# Reading a minibinder interface on a YceI-like protein

The target was a lipid/polyisoprenoid-binding YceI-like domain-containing protein from Brevundimonas. The site consisted mainly of β-strands and their neighboring loops, with a mixture of hydrophobic, polar and charged side chains.

Target sequence: MHTRFLIAAALVAGLAVASCERTSGPPGTPAPAAYTHAVTTDISGYYMPADPVRIGDWSLDHVFIGQASEFQTWEGGARSETFAPVMLQFDDASSPMAATDPGEAHSVTARVLPTRYEVTDTAVIFEGRSPELGRVVFDGRLDPDALATSRRTLGGGDGAVMTGTLTADGRTVRDVGLRWWMGD

Starting minibinder, 66 residues: MLTREEEKEAAIEALRERYQEFIAYKRAQGQAVYPEQLEALRRARVKVGEKYGVDPDDPRFFAPAR

Folding the sequences together gives this model.
Amino acid sequence: MHTRFLIAAALVAGLAVASCERTSGPPGTPAPAAYTHAVTTDISGYYMPADPVRIGDWSLDHVFIGQASEFQTWEGGARSETFAPVMLQFDDASSPMAATDPGEAHSVTARVLPTRYEVTDTAVIFEGRSPELGRVVFDGRLDPDALATSRRTLGGGDGAVMTGTLTADGRTVRDVGLRWWMGD
Amino acid sequence: MLTREEEKEAAIEALRERYQEFIAYKRAQGQAVYPEQLEALRRARVKVGEKYGVDPDDPRFFAPAR
């Protein structure tokens, strides 16, 4: 009776069900890892909304995904307070616009670092918290063939390579489409 | 079939198009231009510069459409 997700989790198991809350289990039972990755292709970059994504006054600028070494560093415990291998960046759309070189930008932004993630070649699952946005959850599916095409054209295509659901500030936006822009 | 000069011009044009499309996208979205989002493009300009003897800060990499 095991599902794929149960096999991927280091599971208590078919012998116990931990379906609701993550409190400490019986003595000697390891807690599930908060941060996991299983990527076999280069999925790094900036995943930017194909169409505007808004939660109240906050506009999603991008979902950042780092390189494999950055995942290894983070999961090994060397964790920066300003950088993680998966992050969400928002602009406050109600804040004043200011000229930048070469464009314009809202003056107030928020970067959300993860309290949990699970990242594969086809799935990007993120949870974080910020003072500005509260609990932030993103659950995305990556299209590997679309991403490969976008990478070959240096991000030239306009089509989404990732689709997902974003929850922040107690609100949910479904069918978020993200195009790819090169990172490193 | 391309000459080396034509290859150079095509490489410059490709990166110019990526830069201008990115800036136009950010303006249309009212979104910030984060310097790290342009870093990969800068590295690509450096490689073009090394291959063809072009300054990676040459204005041709940034010019608007003609």
């Amino acid at each position: 009776m095991h599902t794929r997700f149960l096999i991927a989790a280091a599971l208590v198991a078919g012998l116990a069900v931990a379906s609701c809350e993550r409190t400490s289990g019986p003595p000697g039972t390891p807690a599930p890892a908060a941060y996991t990755h299983a990527v076999t292709t280069d999925i790094s970059g900036y995943y930017m909304p194909a169409d505007p994504v808004r939660i109240g006054d906050w506009s999603l600028d991008h979902v950042f995904i780092g390189q494999a070494s950055e995942f290894q560093t983070w999961e090994g415990g060397a964790r920066s307070e300003t950088f993680a291998p998966v992050m969400l960046q928002f602009d406050d759309a109600s804040s004043p616009m200011a000229a930048t070189d070469p464009g314009e930008a809202h003056s107030v932004t928020a970067r959300v670092l993860p309290t949990r993630y699970e990242v594969t070649d086809t799935a990007v699952i993120f949870e974080g918290r910020s003072p500005e946005l509260g609990r932030v959850v993103f659950d995305g599916r990556l299209d590997p063939d679309a991403l490969a095409t976008s990478r070959r054209t240096l991000g030239g295509g306009d089509g989404a390579v990732m689709t997902g659901t974003l929850t922040a500030d107690g609100r949910t936006v479904r069918d978020v489409g993200l195009r790819w822009w090169m990172g490193d | 079939m391309l000459t080396r000069e034509e290859e150079k011009e095509a490489a410059i044009e490709a990166l110019r198009e990526r830069y201008q499309e990115f800036i136009a996208y950010k303006r249309a979205q009212g979104q910030a231009v984060y310097p790290e989002q342009l870093e990969a493009l800068r590295r690509a300009r450096v490689k073009v510069g090394e291959k063809y003897g072009v300054d990676p800060d040459d204005p041709r990499f940034f010019a608007p459409a003609r």

The binder met this surface with two helices and the loop between them. Helix 1 touched target residues including M48, P102, L154 and W181. The loop lay against target D61, H62, Q89 and D91, and helix 2 reached target Y46, R111 and the stretch from W181 to D184. All structures and binding effects described here were computed, and none has been tested by experiment.

## Design 1: E21D

E21D, in helix 1, was predicted to be neutral. The glutamate had formed a salt bridge with target R179 while sitting near the like charge of target D158. The shorter aspartate made no lasting contact, and binder E36 also lost its packing against target Y46. Giving up an attraction and a repulsion together may have evened out. The starting design remained the running best.

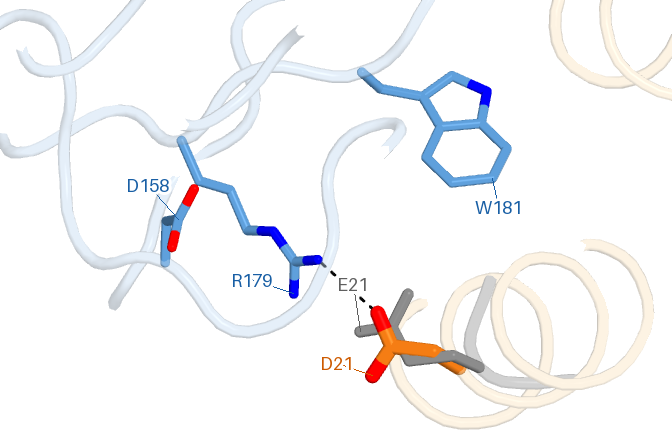
E21D near target D158 and R179, with the old side chain in gray, the new one in orange and target residues in blue. The close-ups each come from a single predicted structure, whose polar contacts are dashed; the text follows the consensus of the predictions, so the two can differ.

## Design 2: Q37M

Q37M, in helix 2, was predicted to stabilize the complex greatly. The glutamine had rested against target Y46 and W181, with a backbone hydrogen bond to the latter. Methionine lost that bond but kept both neighbors and added target M48 and H62. A flexible, nonpolar side chain probably suited this largely aromatic patch better than an amide, which is costly to remove from water.

Elsewhere, binder A14 and L15 gained contact with target L154, and L15 with target M182, while binder R18, Y25 and Q31 each gave up an interaction. Q37M was carried forward.

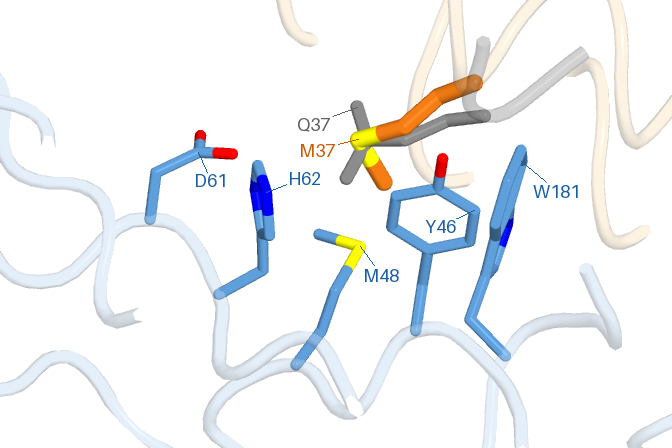
Q37M among target Y46, M48, H62 and W181.

## Design 3: R18K

With R18K in helix 1, computed binding was essentially unchanged. In the running best, the arginine hydrogen-bonded to the backbone of target L154 and G155 and lay against target G155, W181 and M182. Lysine preserved that packing and bonded to the backbone of G155 and W181. Another long, positive hydrogen-bond donor apparently served as well, even though binder E21 lost its salt bridge and binder L15 left target M182. R18 was retained.

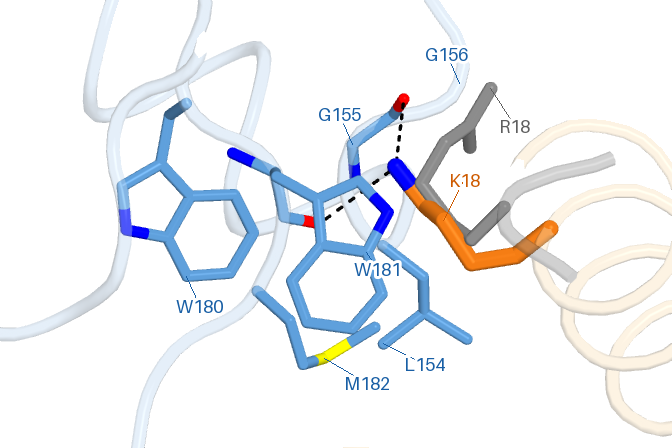
R18K beside target L154, G155, W181 and M182.

## Design 4: R18E

R18E was expected to reduce affinity sharply. Glutamate hydrogen-bonded to target W181 and touched target M182, but the bonds to the target's L154 and G155 backbone disappeared. Binder A14, L15 and M37 also lost packing. A negative charge might look attractive near target R179, yet a carboxylate cannot donate hydrogen bonds to backbone carbonyls, which probably mattered more. The substitution was dropped.

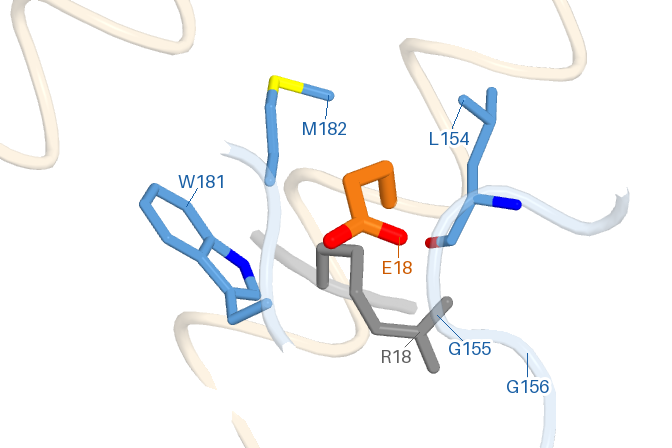
R18E with target L154, G155, W181 and M182.

## Design 5: G30L

G30L, in the connecting loop, ranked better than the running best. The glycine had shared a backbone-to-backbone hydrogen bond with target H106. Leucine preserved it and added a hydrophobic contact with target M97, a plausible source of the gain. Nearby, binder Q29 reached target P52, and binder Q31 formed hydrogen bonds to target S59 and the L60 backbone. G30L joined Q37M in the running best.

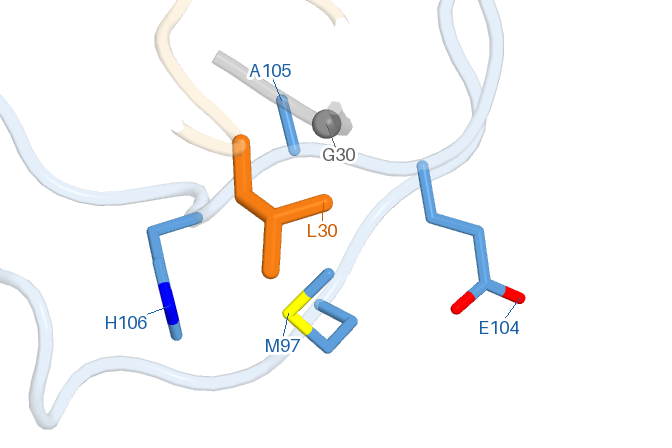
G30L next to target M97 and H106.

## Design 6: R18M

R18M was predicted to be strongly deleterious. Methionine settled against target L154, W181 and M182, but made none of arginine's hydrogen bonds, and binder L15 lost contact with M182. A long, flexible side chain therefore seemed insufficient here without a charged, hydrogen-donating tip. The running best kept its arginine.

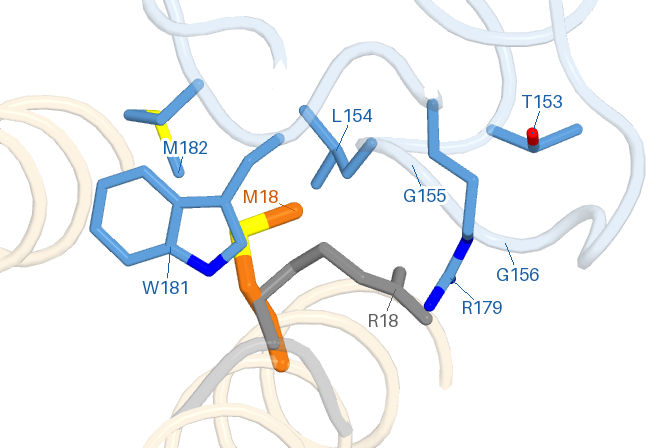
R18M near target L154, G155, R179, W181 and M182.

## Design 7: R18F

Computed binding went down steeply with R18F. The ring touched target L154, G155, W181 and M182 without replacing arginine's hydrogen bonds, and binder A14, L15 and Q29 each lost a contact. The substitution was discarded. Among lysine, glutamate, methionine and phenylalanine, only lysine matched arginine, suggesting that this position depended on a positive donor reaching the target backbone around G155.

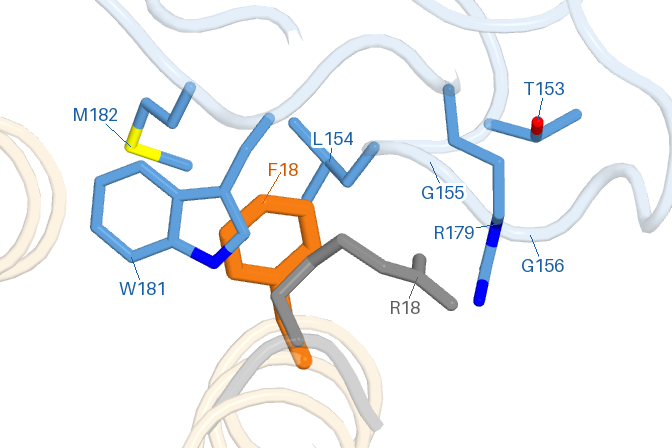
R18F alongside target L154, G155, W181 and M182.

## Design 8: Q29R

Q29R, at the end of helix 1, was expected to enhance affinity. Glutamine had only leaned on target P52. Arginine kept that contact and added hydrogen bonds to the backbone of target P49 and A50, probably because its greater reach brought donors to those carbonyls.

The surroundings also rearranged. Binder Y25 bonded to the backbone of target D61, while binder Q31 exchanged its bonds to target S59 and L60, and its packing on D61, for a hydrogen bond to D61. Q29R was carried forward with Q37M and G30L.

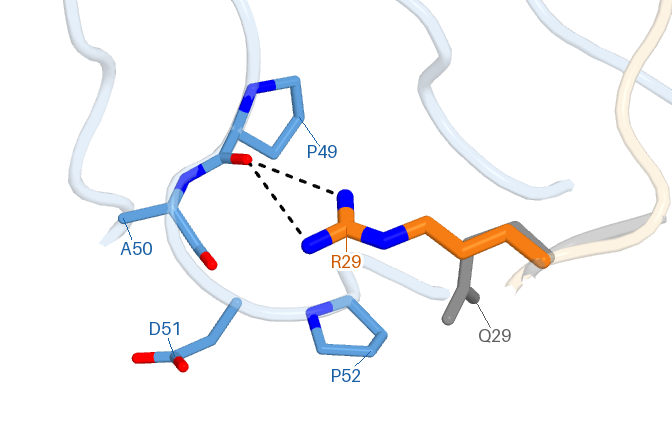
Q29R beside target P49, A50 and P52.

## Design 9: M37V

M37V was predicted to destabilize the complex substantially. Valine still touched target Y46, M48 and W181 but no longer reached target H62. Binder Y25 and Q31 lost their hydrogen bonds to target D61, and binder F22 replaced Y25 against M48. The short, branched side chain probably filled the patch less completely, despite being hydrophobic. M37 stayed.

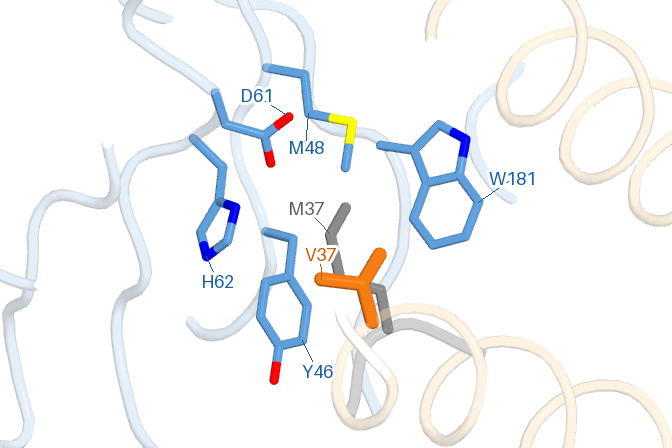
M37V among target Y46, M48, H62 and W181.

## Design 10: R43K

R43K, in helix 2, ranked about level with the running best. Arginine had formed a salt bridge with target D184, whereas lysine only grazed that residue. The pairing apparently contributed little, perhaps because D184 ends the target chain, where mobility and water can weaken a salt bridge. The substitution was not adopted.

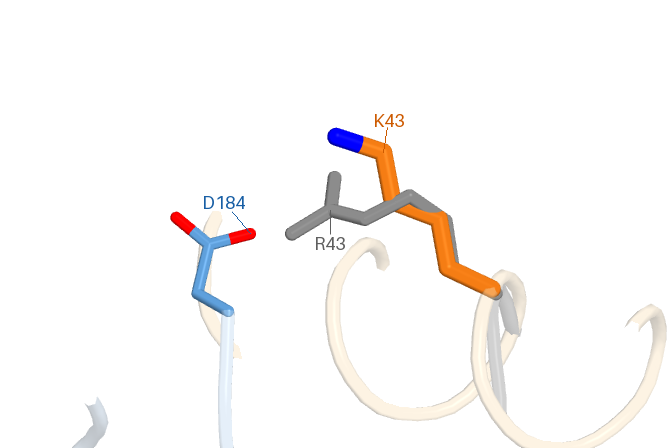
R43K next to target D184.

## Design 11: M37I

M37I ranked far worse than the running best and was set aside. Isoleucine retained contact with target Y46 and H62 but lost target M48 and W181, and binder L15, R18 and Y25 each lost an interaction. Valine and isoleucine thus missed different parts of the same patch. Both branch close to the backbone, so methionine's unbranched reach may have been what let it span the whole surface.

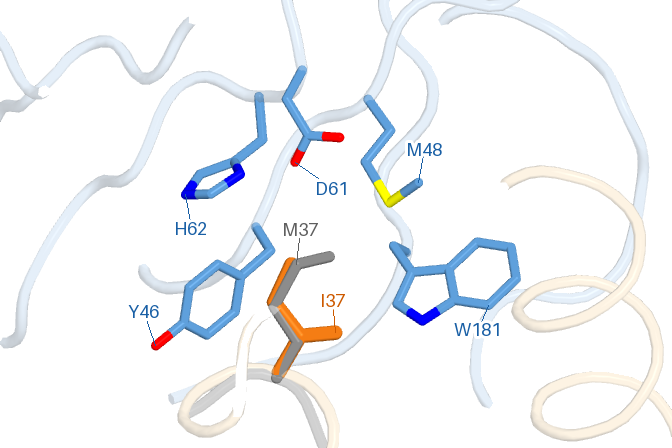
M37I with target Y46, M48, H62 and W181.

## Design 12: Y25W

With Y25W in helix 1, computed binding went down. Tyrosine had rested on target M48 and P49 and hydrogen-bonded to the backbone of target D61. Tryptophan extended the packing to target D51 and P52 but lost the hydrogen bond. The larger ring apparently could not make up for tyrosine's hydroxyl or its fit, and Y25 was kept.

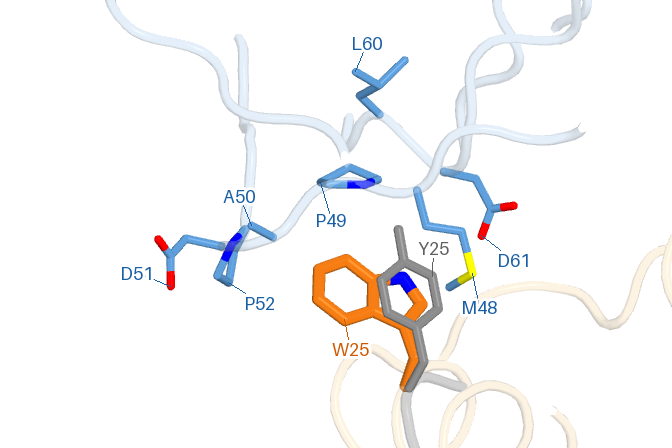
Y25W near target M48, P49, D51, P52 and D61.

## Design 13: Y34L

Y34L, in the loop, was expected to reduce affinity greatly. Tyrosine had lain across target D61, H62, Q89 and T109 and hydrogen-bonded to target D91. Leucine made only glancing contact with D61, H62 and Q89. Binder Q31 switched its hydrogen bond from D61 to D91, and binder I23 and Y25 lost interactions. This polar surface probably favored a broad ring with a hydroxyl over a smaller aliphatic group. The running best was unchanged.

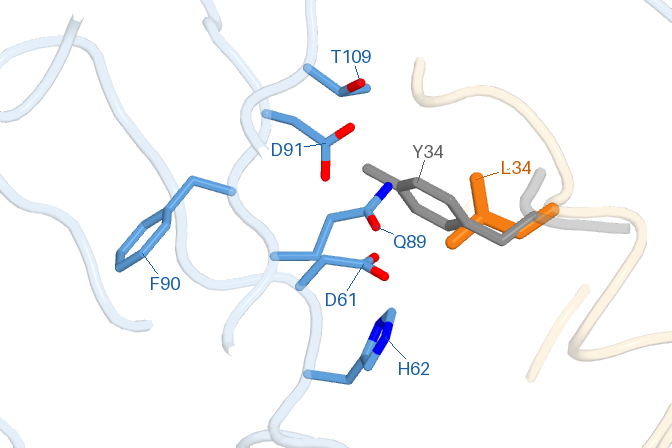
Y34L among target D61, H62, Q89, D91 and T109.

## Design 14: L15V

L15V, in helix 1, was predicted to be highly deleterious. Leucine had bridged target L154 and M182, while valine scarcely reached L154. Binder A44 gained contact with M182, but this evidently did not compensate. Leucine's extra length probably mattered, and valine's lower helix propensity may have added to the cost. L15 was retained.

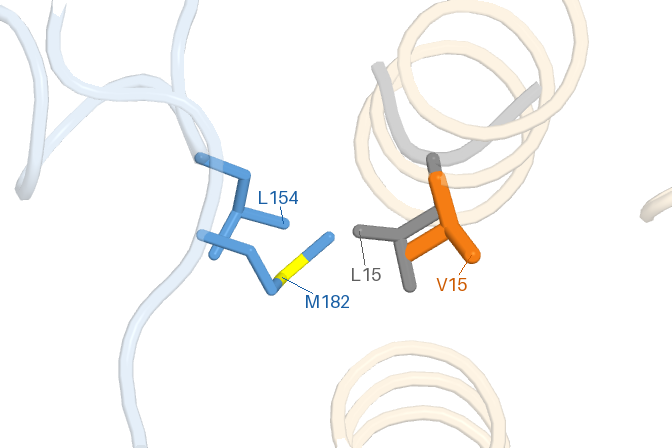
L15V beside target L154 and M182.

## Design 15: A11Y

A11Y, also in helix 1, was predicted to destabilize the complex severely. Alanine had only brushed target L154, and tyrosine made fuller contact with it. However, binder A14 lost its own contact with L154, and binder Y25 lost its bond to the target D61 backbone. The bulky ring may have shifted the helix, although these contacts did not clearly explain so large an effect. A11 stayed.

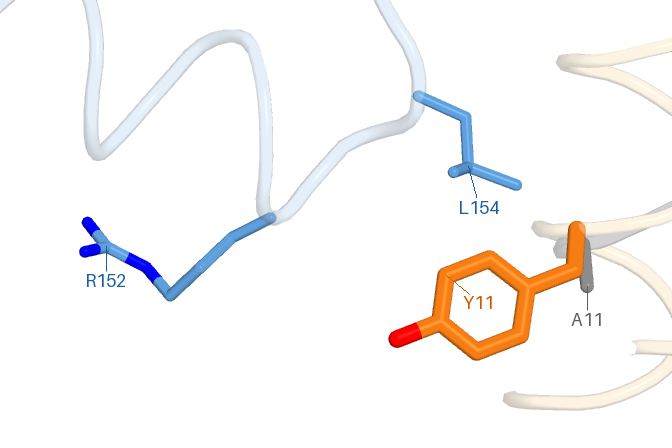
A11Y near target R152 and L154.

## Design 16: R27E

Computed binding fell sharply with R27E in helix 1. Arginine had lain against target P102, whereas glutamate found no stable partner, and binder Y25 again lost its bond to the target D61 backbone. Beyond the lost packing, a negative charge may have been unfavorable at a site rich in acidic residues, though no specific repulsion was seen. The substitution was not kept.

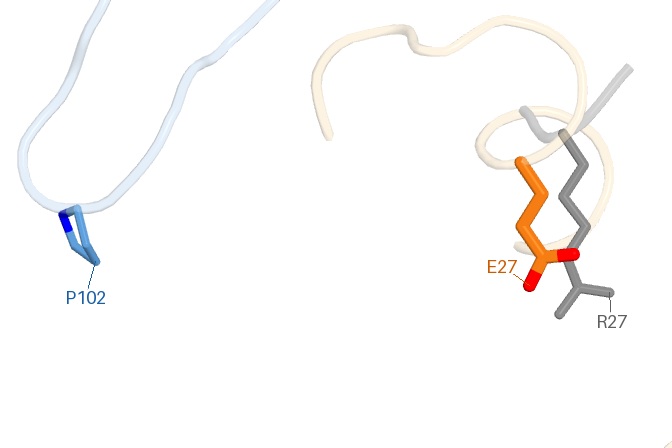
R27E next to target P102.

## The best design and what the predictions favor

The best overall was design 8, which combined Q37M, G30L and Q29R. It ranked far better than the starting design, and its interface was predicted with confidence.

Final sequence: MLTREEEKEAAIEALRERYQEFIAYKRARLQAVYPEMLEALRRARVKVGEKYGVDPDDPRFFAPAR

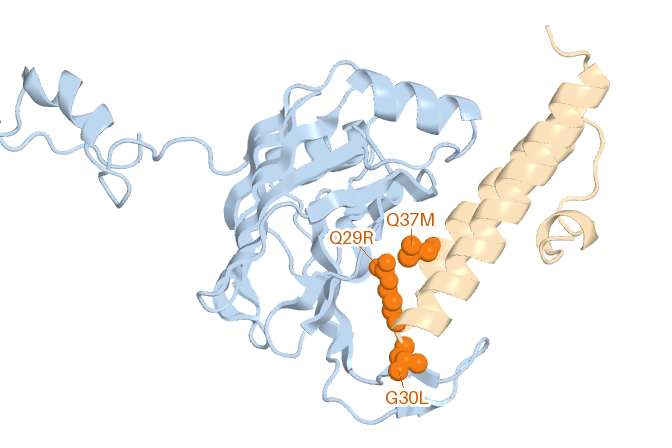
The whole final complex, with the target in pale blue, the binder in pale orange and the side chains that differ from the start as orange spheres.

The predictions favored hydrophobic side chains with enough reach: methionine at binder position 37 across target Y46, M48, H62 and W181, leucine at 15 against target L154 and M182, and leucine at 30 against target M97.

They also favored well-placed hydrogen-bond donors, often directed at the target backbone. These were arginine or lysine at binder position 18 for the target loop around G155, arginine at 29 for target P49 and A50, and tyrosines at 25 and 34 for target D61 and D91, respectively. Arginine at binder position 27, beside target P102, was much preferred to glutamate. By contrast, the salt bridges from binder positions 21 and 43 appeared dispensable when the charge was conserved.

In these models, the binder changes to avoid were β-branched residues at 15 or 37, nonpolar residues at 18, glutamate at 18 or 27, leucine at 34, and extra aromatic bulk at 11 or 25. Added contact was predicted to help when the side chain suited its patch, and it did not make up for losing the hydrogen bonds from positions 18 and 25.